# Shaping an antibody against a BrnT family toxin

How can one binding surface suit acidic and basic side chains, exposed backbone and greasy patches, all close together? That is the problem posed by this site on a BrnT family toxin from an Acidobacteriota bacterium. Every structure and binding verdict here comes from computation, not experiment.

The target sequence: MKDVVWNSLKNRSNNSKHGIFFEEASEVFFDLLSLTVTDDKHSWEEKRFITIEETSHGKLIVVFHLETESEIRIFSARKPTKSERLNYEER

The starting antibody variable domains: VH: QVQLTESGPGLVAPSQSLSITCTVSGFSLTRNEVHWVRQPPGKGLEWLVVIDDEGTKAYNSALKSRLSISKDNSKSQVFLKMNSLQTDDTAMYYCARENSSLYWGQGTTLTVSS VL: DIELTQSPATLSVTPGDSVSLSCRASQSIKFGVHWYQQKSHESPRLLIKYASRSASGIPSRFSGSGSGTDFTLSINSVETEDFGMYFCQQDYGVSLTFGGGTKLEIK

Predicted complex (target, then binder):
Amino acid sequence: MKDVVWNSLKNRSNNSKHGIFFEEASEVFFDLLSLTVTDDKHSWEEKRFITIEETSHGKLIVVFHLETESEIRIFSARKPTKSERLNYEER
Amino acid sequence: QVQLTESGPGLVAPSQSLSITCTVSGFSLTRNEVHWVRQPPGKGLEWLVVIDDEGTKAYNSALKSRLSISKDNSKSQVFLKMNSLQTDDTAMYYCARENSSLYWGQGTTLTVSS
Amino acid sequence: DIELTQSPATLSVTPGDSVSLSCRASQSIKFGVHWYQQKSHESPRLLIKYASRSASGIPSRFSGSGSGTDFTLSINSVETEDFGMYFCQQDYGVSLTFGGGTKLEIK
Repeated sequence: MKDVVWNSLKNRSNNSKHGIFFEEASEVFFDLLSLTVTDDKHSWEEKRFITIEETSHGKLIVVFHLETESEIRIFSARKPTKSERLNYEER
Repeated sequence: QVQLTESGPGLVAPSQSLSITCTVSGFSLTRNEVHWVRQPPGKGLEWLVVIDDEGTKAYNSALKSRLSISKDNSKSQVFLKMNSLQTDDTAMYYCARENSSLYWGQGTTLTVSS
Repeated sequence: DIELTQSPATLSVTPGDSVSLSCRASQSIKFGVHWYQQKSHESPRLLIKYASRSASGIPSRFSGSGSGTDFTLSINSVETEDFGMYFCQQDYGVSLTFGGGTKLEIK
């Protein structure tokens, strides 16, 4: 299983902006049924991914991350839009 | 494999400035943040400063007037400067990568003495 | 800043003893502290992250527990290679801070 990692300043900024700590967001990577897609708009030099899943407390979040062979790196997490919630619920 | 290697002057006179370099390999400074932490002889650890992947910085508030940090992503180097050195700045100086926890370099000793 | 207070400052034991090291925080650390081992003339090595999660390659005799303001590192059946300094660290607050350390030494 890959390690889930993040930068501490980005974690703090994300909590200030979105009310989500990356420790909480990391929970989405324990669910094998997660919806994960490539973020093609921002992937010109490096592949970025978006994962949409519920935390252990049932909160649906959208997590932006990079991946290597050994690591998943979170760089942003936020609440879903109405459209994103609908897509998740109708999956 | 991840490595961080600190290099600095070793001995510096009081009132002068410290400049030390952290050279990293096995990870990219465009993805990772690097911290500086010091440890006076026989004492505990004191966090100094961090620079993140985008160049955003945060400082130990007690020392921020004397500290600066910068980096060169293409050379894989992070630079620490500390002004107005006094003898109680004598310590081992470490750089460390943070990925939800710290991975430490081997450290470089600074002695501040006349 | 969040202050971390470690106790005891020194713990003298015989190999085979089991020990507990304490770290207390001046305010609640939502996700827990990290624990590092530092042997003589070496840099710190991560043992436990987020109060209770073992780092890769760490012997099972090391375990962490606690929440809120009170955290414990336990070493079951101390081995001779375990002597050295132990630090707790938090990254929940604005600044990173470390406890003052506990020295584990041979009796």

Numbering runs sequentially along each chain. Each mutant is built on the running best, initially the starting design, and compared with it.

## Around target R73 and W6

What follows from heavy-chain R to Y at position 31 and light-chain K to F at position 30? R31 forms a salt bridge with target E46, rests on L66 and bonds through its backbone to N7 and R73; K30 has no steady contact. The mutant scores below the start. Y31 hydrogen-bonds to E46 but loses the charge pairing and the N7 bond, a plausible cost, while F30 finds no partner.

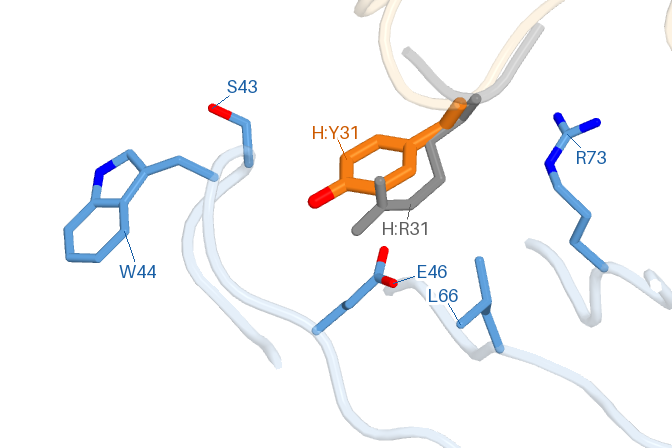
Heavy-chain R to Y at position 31 near target E46, L66 and R73, with the old side chain gray, the new one orange and target residues blue. Here and below, any dashes link polar atoms that lie close in one sampled model; only those that persist from model to model count as bonds in the text.

How about heavy-chain N to M at position 32 with R to G at position 97? N32 hydrogen-bonds to target R73, and R97 grazes E71. This pair comes out behind in the prediction. Neither replacement holds a contact, and greasy methionine is probably a poor partner for arginine.

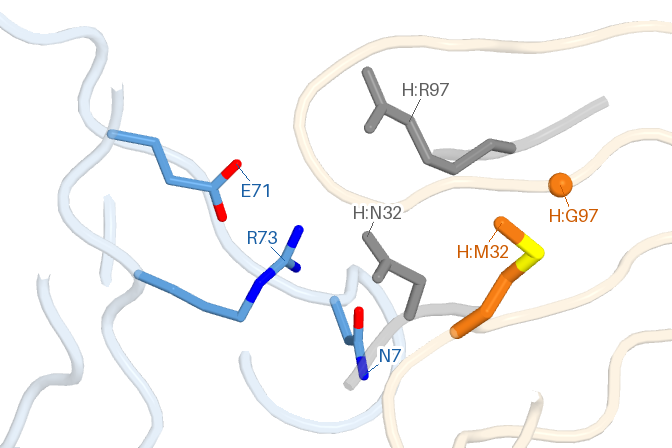
Heavy-chain N to M at position 32 and R to G at position 97, with target N7, E71 and R73.

Suppose the heavy chain takes N to D at position 32 and S to N at position 100? N32 bonds to target R73, while S100 lies against W6 and pairs backbones with it. The mutant is a better predicted binder and becomes the running best. D32 makes a salt bridge with R73, and N100 bonds to the backbone of both V4 and W6. Either gain could be responsible.

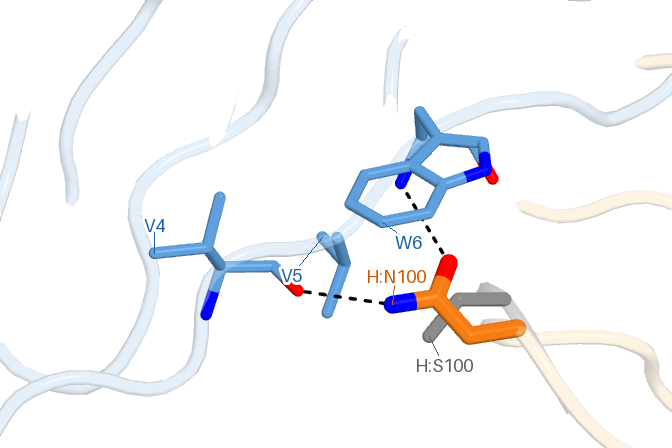
Heavy-chain S to N at position 100, with target V4, V5 and W6.

What of heavy-chain N to I at position 99 and N to Q at position 100? N99 touches target V5 and bonds to E71; N100 holds the V4 and W6 backbone. The prediction is about level, so neither edit is kept. I99 retains only the V5 contact, and Q100 still bonds to V4 and touches W6, suggesting that a longer amide can serve.

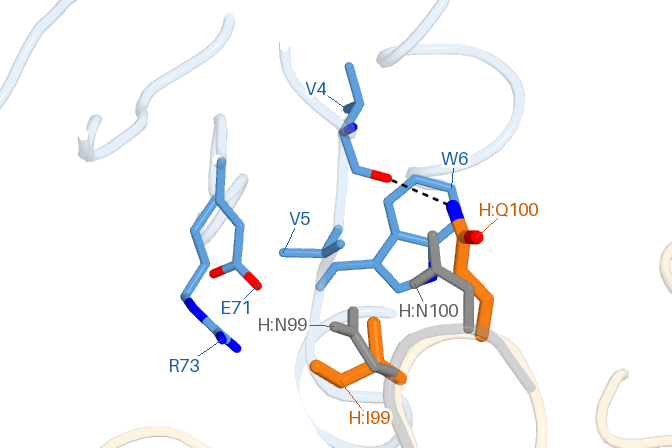
Heavy-chain N to I at position 99 and N to Q at position 100, with target V4 to W6, E71 and R73.

And heavy-chain N to I at position 99 with light-chain L to Y at position 96? N99 has its target V5 and E71 contacts, whereas L96 has no steady partner. This mutant comes out ahead in the prediction, and both edits carry forward. I99 only brushes the target, but Y96 hydrogen-bonds to S8 and heavy-chain N100 now meets V5. The tyrosine's reach is a likely contributor, though it is not tested alone.

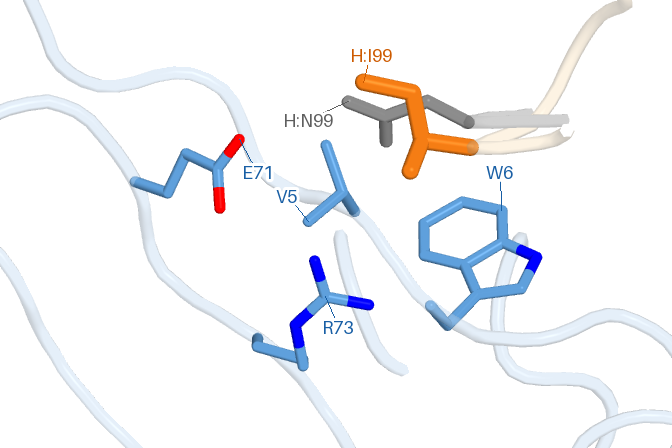
Heavy-chain N to I at position 99, with target V5, W6, E71 and R73.

Where do heavy-chain N to F at position 100 and light-chain G to D at position 93 lead? N100 binds along target V4 to W6, and the G93 backbone bonds to R12. By the model, the mutant is less likely to bind. F100 hardly reaches W6, and D93 loses R12. The ring cannot copy an amide's hydrogen bonds, which may explain part of the drop.

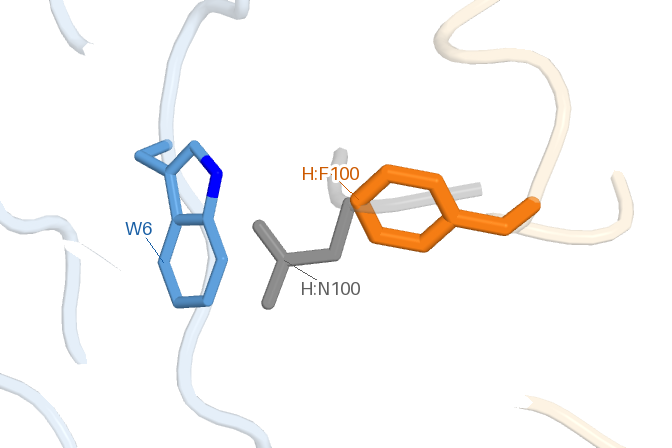
Heavy-chain N to F at position 100 beside target W6, with the old binder laid onto the new pose.

## Target K10, F21 and the nearby charges

What happens with heavy-chain R to E at position 97 and light-chain Y to M at position 92? R97 skims target E71, and Y92 sits against F21. The mutant scores below the running best. M92 still meets F21, E97 grazes R73, and neighbouring heavy-chain E98 trades its S8 bond for a salt bridge with R73. These mixed shifts give no clear cause.

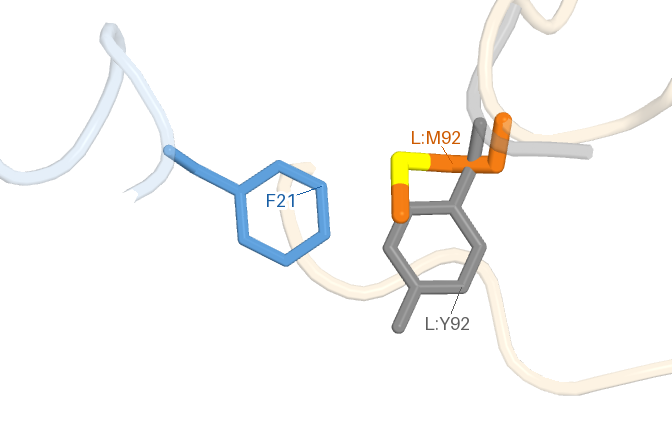
Light-chain Y to M at position 92, with target F21.

Consider heavy-chain D to G at position 32 and D to K at position 53: what changes? D32 pairs with target R73, while D53 pairs with K10 and bonds to N7. The result is a far poorer predicted binder. G32 contacts nothing steadily, and K53 scarcely touches N7 or K10. Losing both salt bridges while placing lysine near lysine probably accounts for it.

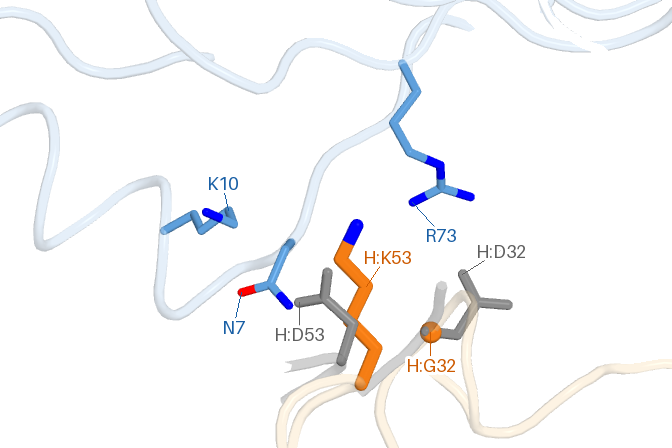
Heavy-chain D to K at position 53 and D to G at position 32, with target N7, K10 and R73.

How do heavy-chain D to E at position 32 and E to D at position 54 fare? D32 pairs with target R73, and E54 lightly touches K10. The mutant scores about the same and is set aside. E32 keeps the salt bridge, though it approaches the like-charged E71, and D54 remains marginal. Charge seems to matter more than length here.

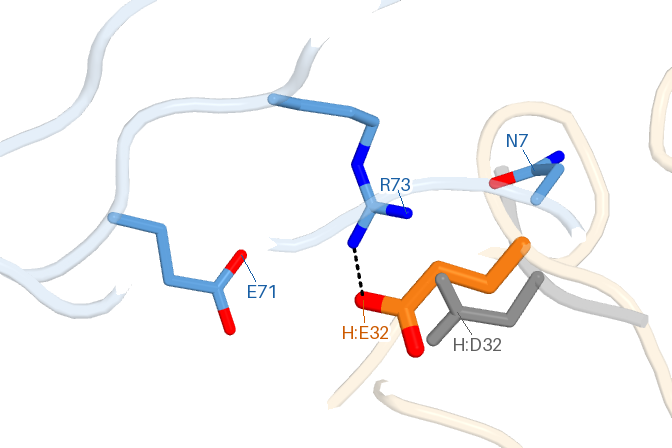
Heavy-chain D to E at position 32, with target N7, E71 and R73.

What if heavy-chain D to S at position 53 accompanies light-chain Y to D at position 92? D53 engages target N7 and K10, and Y92 covers F21. This mutant falls far behind in the prediction. S53 keeps the N7 bond but not the salt bridge, and D92 leaves F21. Both losses may count, and D92 also adds an acid in the region of target E23.

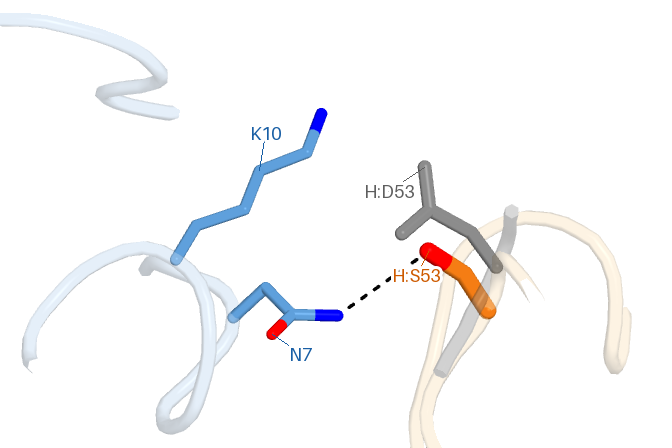
Heavy-chain D to S at position 53, with target N7 and K10.

## Target N7 to R12

What comes of heavy-chain E to S at position 33 with light-chain Y to H at position 96? E33 lies against target N7 and bonds to S8 and the L9 backbone; Y96 also bonds to S8. The prediction hardly moves, and the running best stands. Both replacements make only glancing contact, but heavy-chain E98 settles against N7 and S8, perhaps compensating.

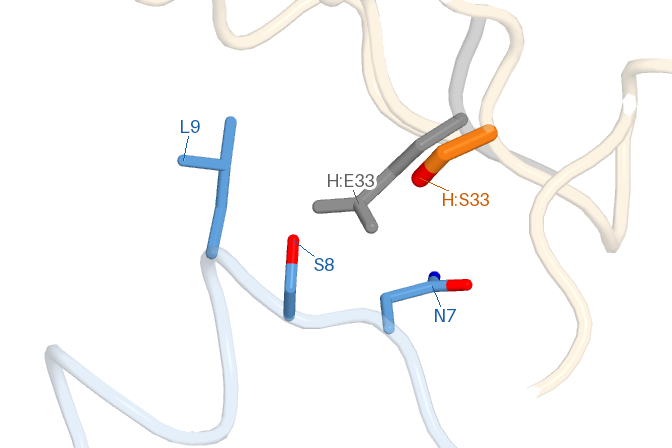
Heavy-chain E to S at position 33, with target N7, S8 and L9.

And if heavy-chain E to S at position 33 comes with light-chain V to D at position 94? E33 spans target N7 to L9, while V94 just reaches R12. The mutant scores above the running best and replaces it. S33 bonds to N7, the D94 backbone bonds to R12, and heavy-chain D52 gains a salt bridge with K10. Heavy-chain E98 again reaches the S8 backbone, so the smaller serine may make room, although the credit cannot be divided.

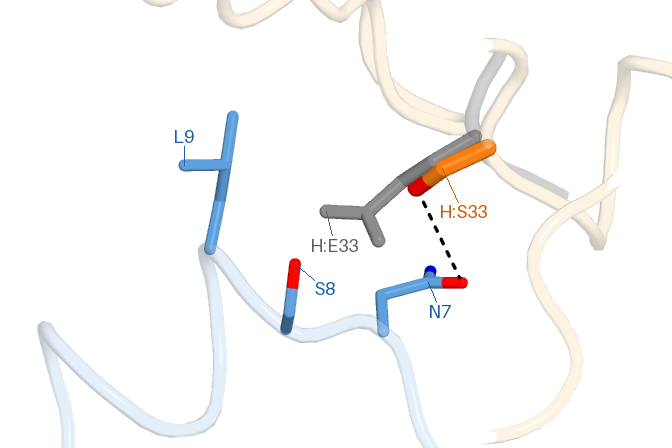
Heavy-chain E to S at position 33 in this mutant, beside target N7, S8 and L9.

What about light-chain Y to R at position 92 and S to N at position 95? Y92 rests on target F21, and the S95 backbone bonds to R12. Predicted binding is about unchanged, so neither edit stays. N95 loses R12, but R92 forms a salt bridge with E23 and light-chain K30 takes up F21. The gains and losses plausibly cancel.

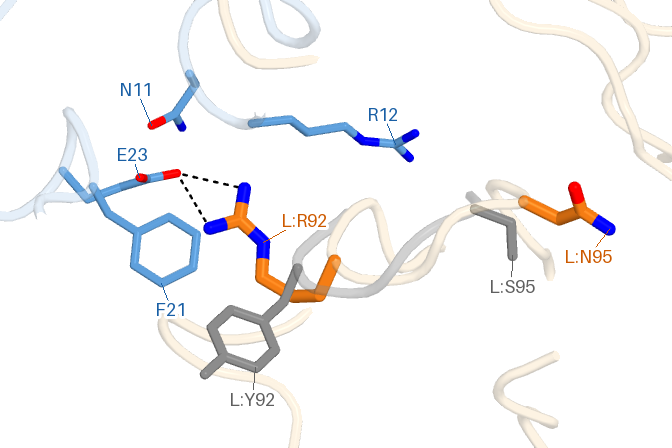
Light-chain Y to R at position 92 and S to N at position 95, with target R12, F21 and E23.

How does the model treat heavy-chain N to G at position 100 with light-chain Y to L at position 96? N100 holds target V4 to W6, while Y96 bonds to S8 and leans on R12. It makes the mutant far less likely to bind. Neither new residue keeps a steady contact, and light-chain S95 loses R12 too. Two polar anchors seem to go at once.

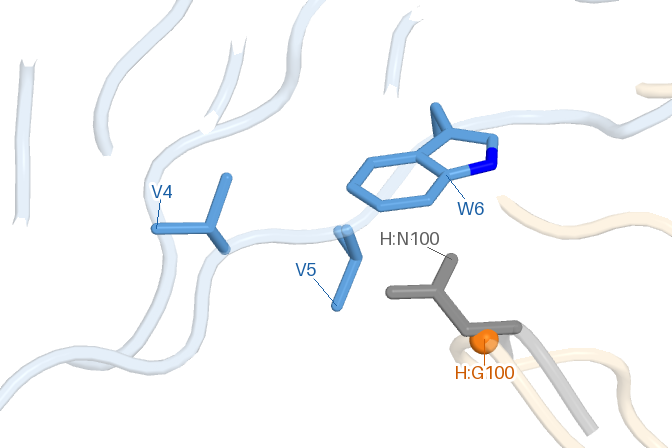
Heavy-chain N to G at position 100, with target V4, V5 and W6.

What results from heavy-chain D to W at position 52 and light-chain D to N at position 91? D52 touches target L9 and pairs with K10; D91 sits near the like-charged E23. The mutant is a poorer predicted binder. N91 removes that repulsion, and W52 touches L9 and bonds to S8. However, its K10 salt bridge is gone and heavy-chain V50 and A58 lose L9, possibly crowded out by the ring.

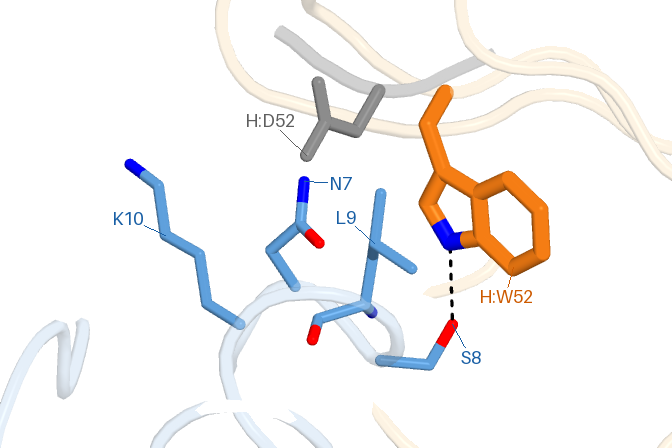
Heavy-chain D to W at position 52, with target N7 to K10.

## Heavy-chain position 100 and the flanking loops

What follows heavy-chain R to P at position 31 and N to D at position 100? R31 engages target N7, E46 and R73, and N100 binds V4 to W6. The mutant scores far below the running best. The model cannot place it reliably, so contacts offer no explanation. In general, proline restricts the backbone, and aspartate lacks asparagine's hydrogen-bond donor.

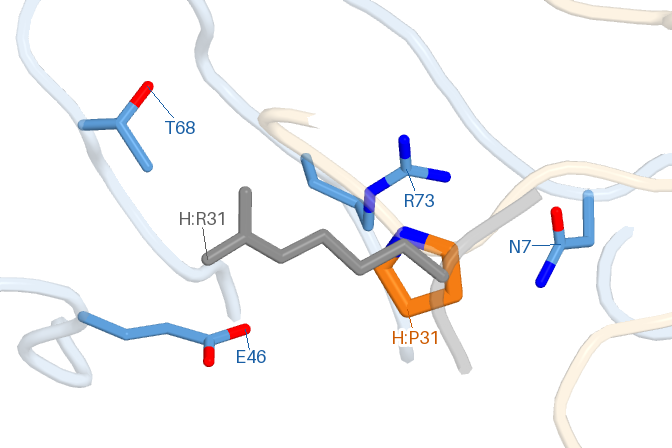
Heavy-chain R to P at position 31 near target N7, E46 and R73, with the mutant laid onto the earlier design's pose.

How about heavy-chain N to V at position 100 with light-chain F to L at position 31? N100 bonds to the target V4 and W6 backbone, and F31 lies across F21 and E23. These edits come out far behind in the prediction. V100 keeps contact with V5 and W6 but loses the V4 bond, while L31 retains only E23. Either loss could matter.

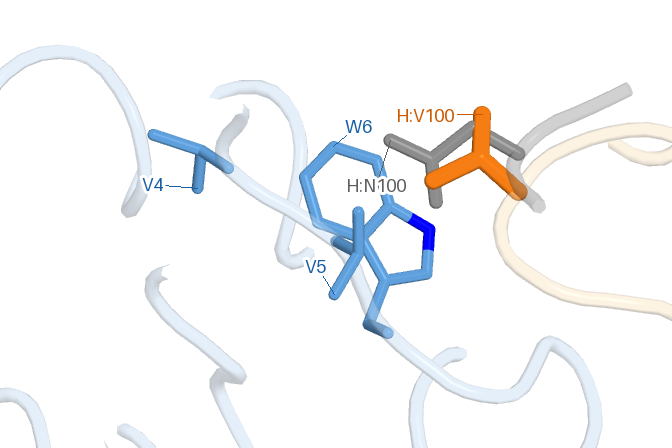
Heavy-chain N to V at position 100, with target V4, V5 and W6.

And heavy-chain N to F at position 100 with light-chain S to W at position 95? N100 grips target V4 to W6, and the S95 backbone holds R12. This is a much poorer predicted binder. F100 rests on W6 without hydrogen bonds, and W95 only grazes R12. Bulk appears to be no substitute for those bonds.

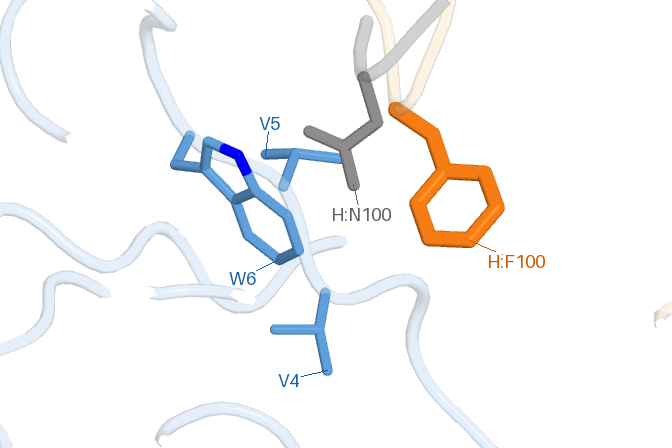
Heavy-chain N to F at position 100, with target V4, V5 and W6.

## The whole interface

The overall best carries heavy-chain D32, S33, I99 and N100 with light-chain D94 and Y96. It scores far above the start, with a confidently predicted interface.

Its sequence: VH: QVQLTESGPGLVAPSQSLSITCTVSGFSLTRDSVHWVRQPPGKGLEWLVVIDDEGTKAYNSALKSRLSISKDNSKSQVFLKMNSLQTDDTAMYYCAREINSLYWGQGTTLTVSS VL: DIELTQSPATLSVTPGDSVSLSCRASQSIKFGVHWYQQKSHESPRLLIKYASRSASGIPSRFSGSGSGTDFTLSINSVETEDFGMYFCQQDYGDSYTFGGGTKLEIK

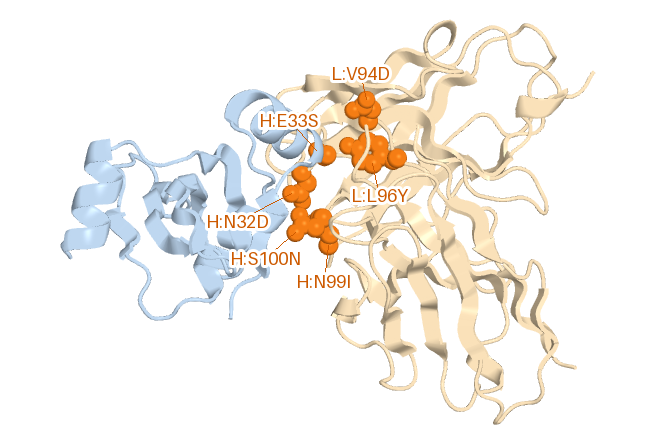
The whole final complex, with the target pale blue, the binder pale orange and side chains that differ from the start as orange spheres.

Because the edits come in pairs, the preferences at single positions are inferences. On the heavy chain, the predictions favor an acid at position 32 for target R73, acids at 52 and 53 for K10, and arginines at 31 and 97 for E46 and E71. Position 100 suits a neutral amide that bonds to the V4 backbone. A small serine fits at 33, with E98 holding target S8.

On the light chain, they favor Y96 against target S8 and R12, backbone bonds from positions 93 to 95 to R12, and F31 and Y92 over F21. Arginine at 92 appears tolerated, pairing with E23.

The predictions argue against removing the heavy-chain acids that face target K10 and R73, putting glycine, an acid or a greasy side chain at heavy-chain position 100, or adding bulky rings where small polar residues already make bonds.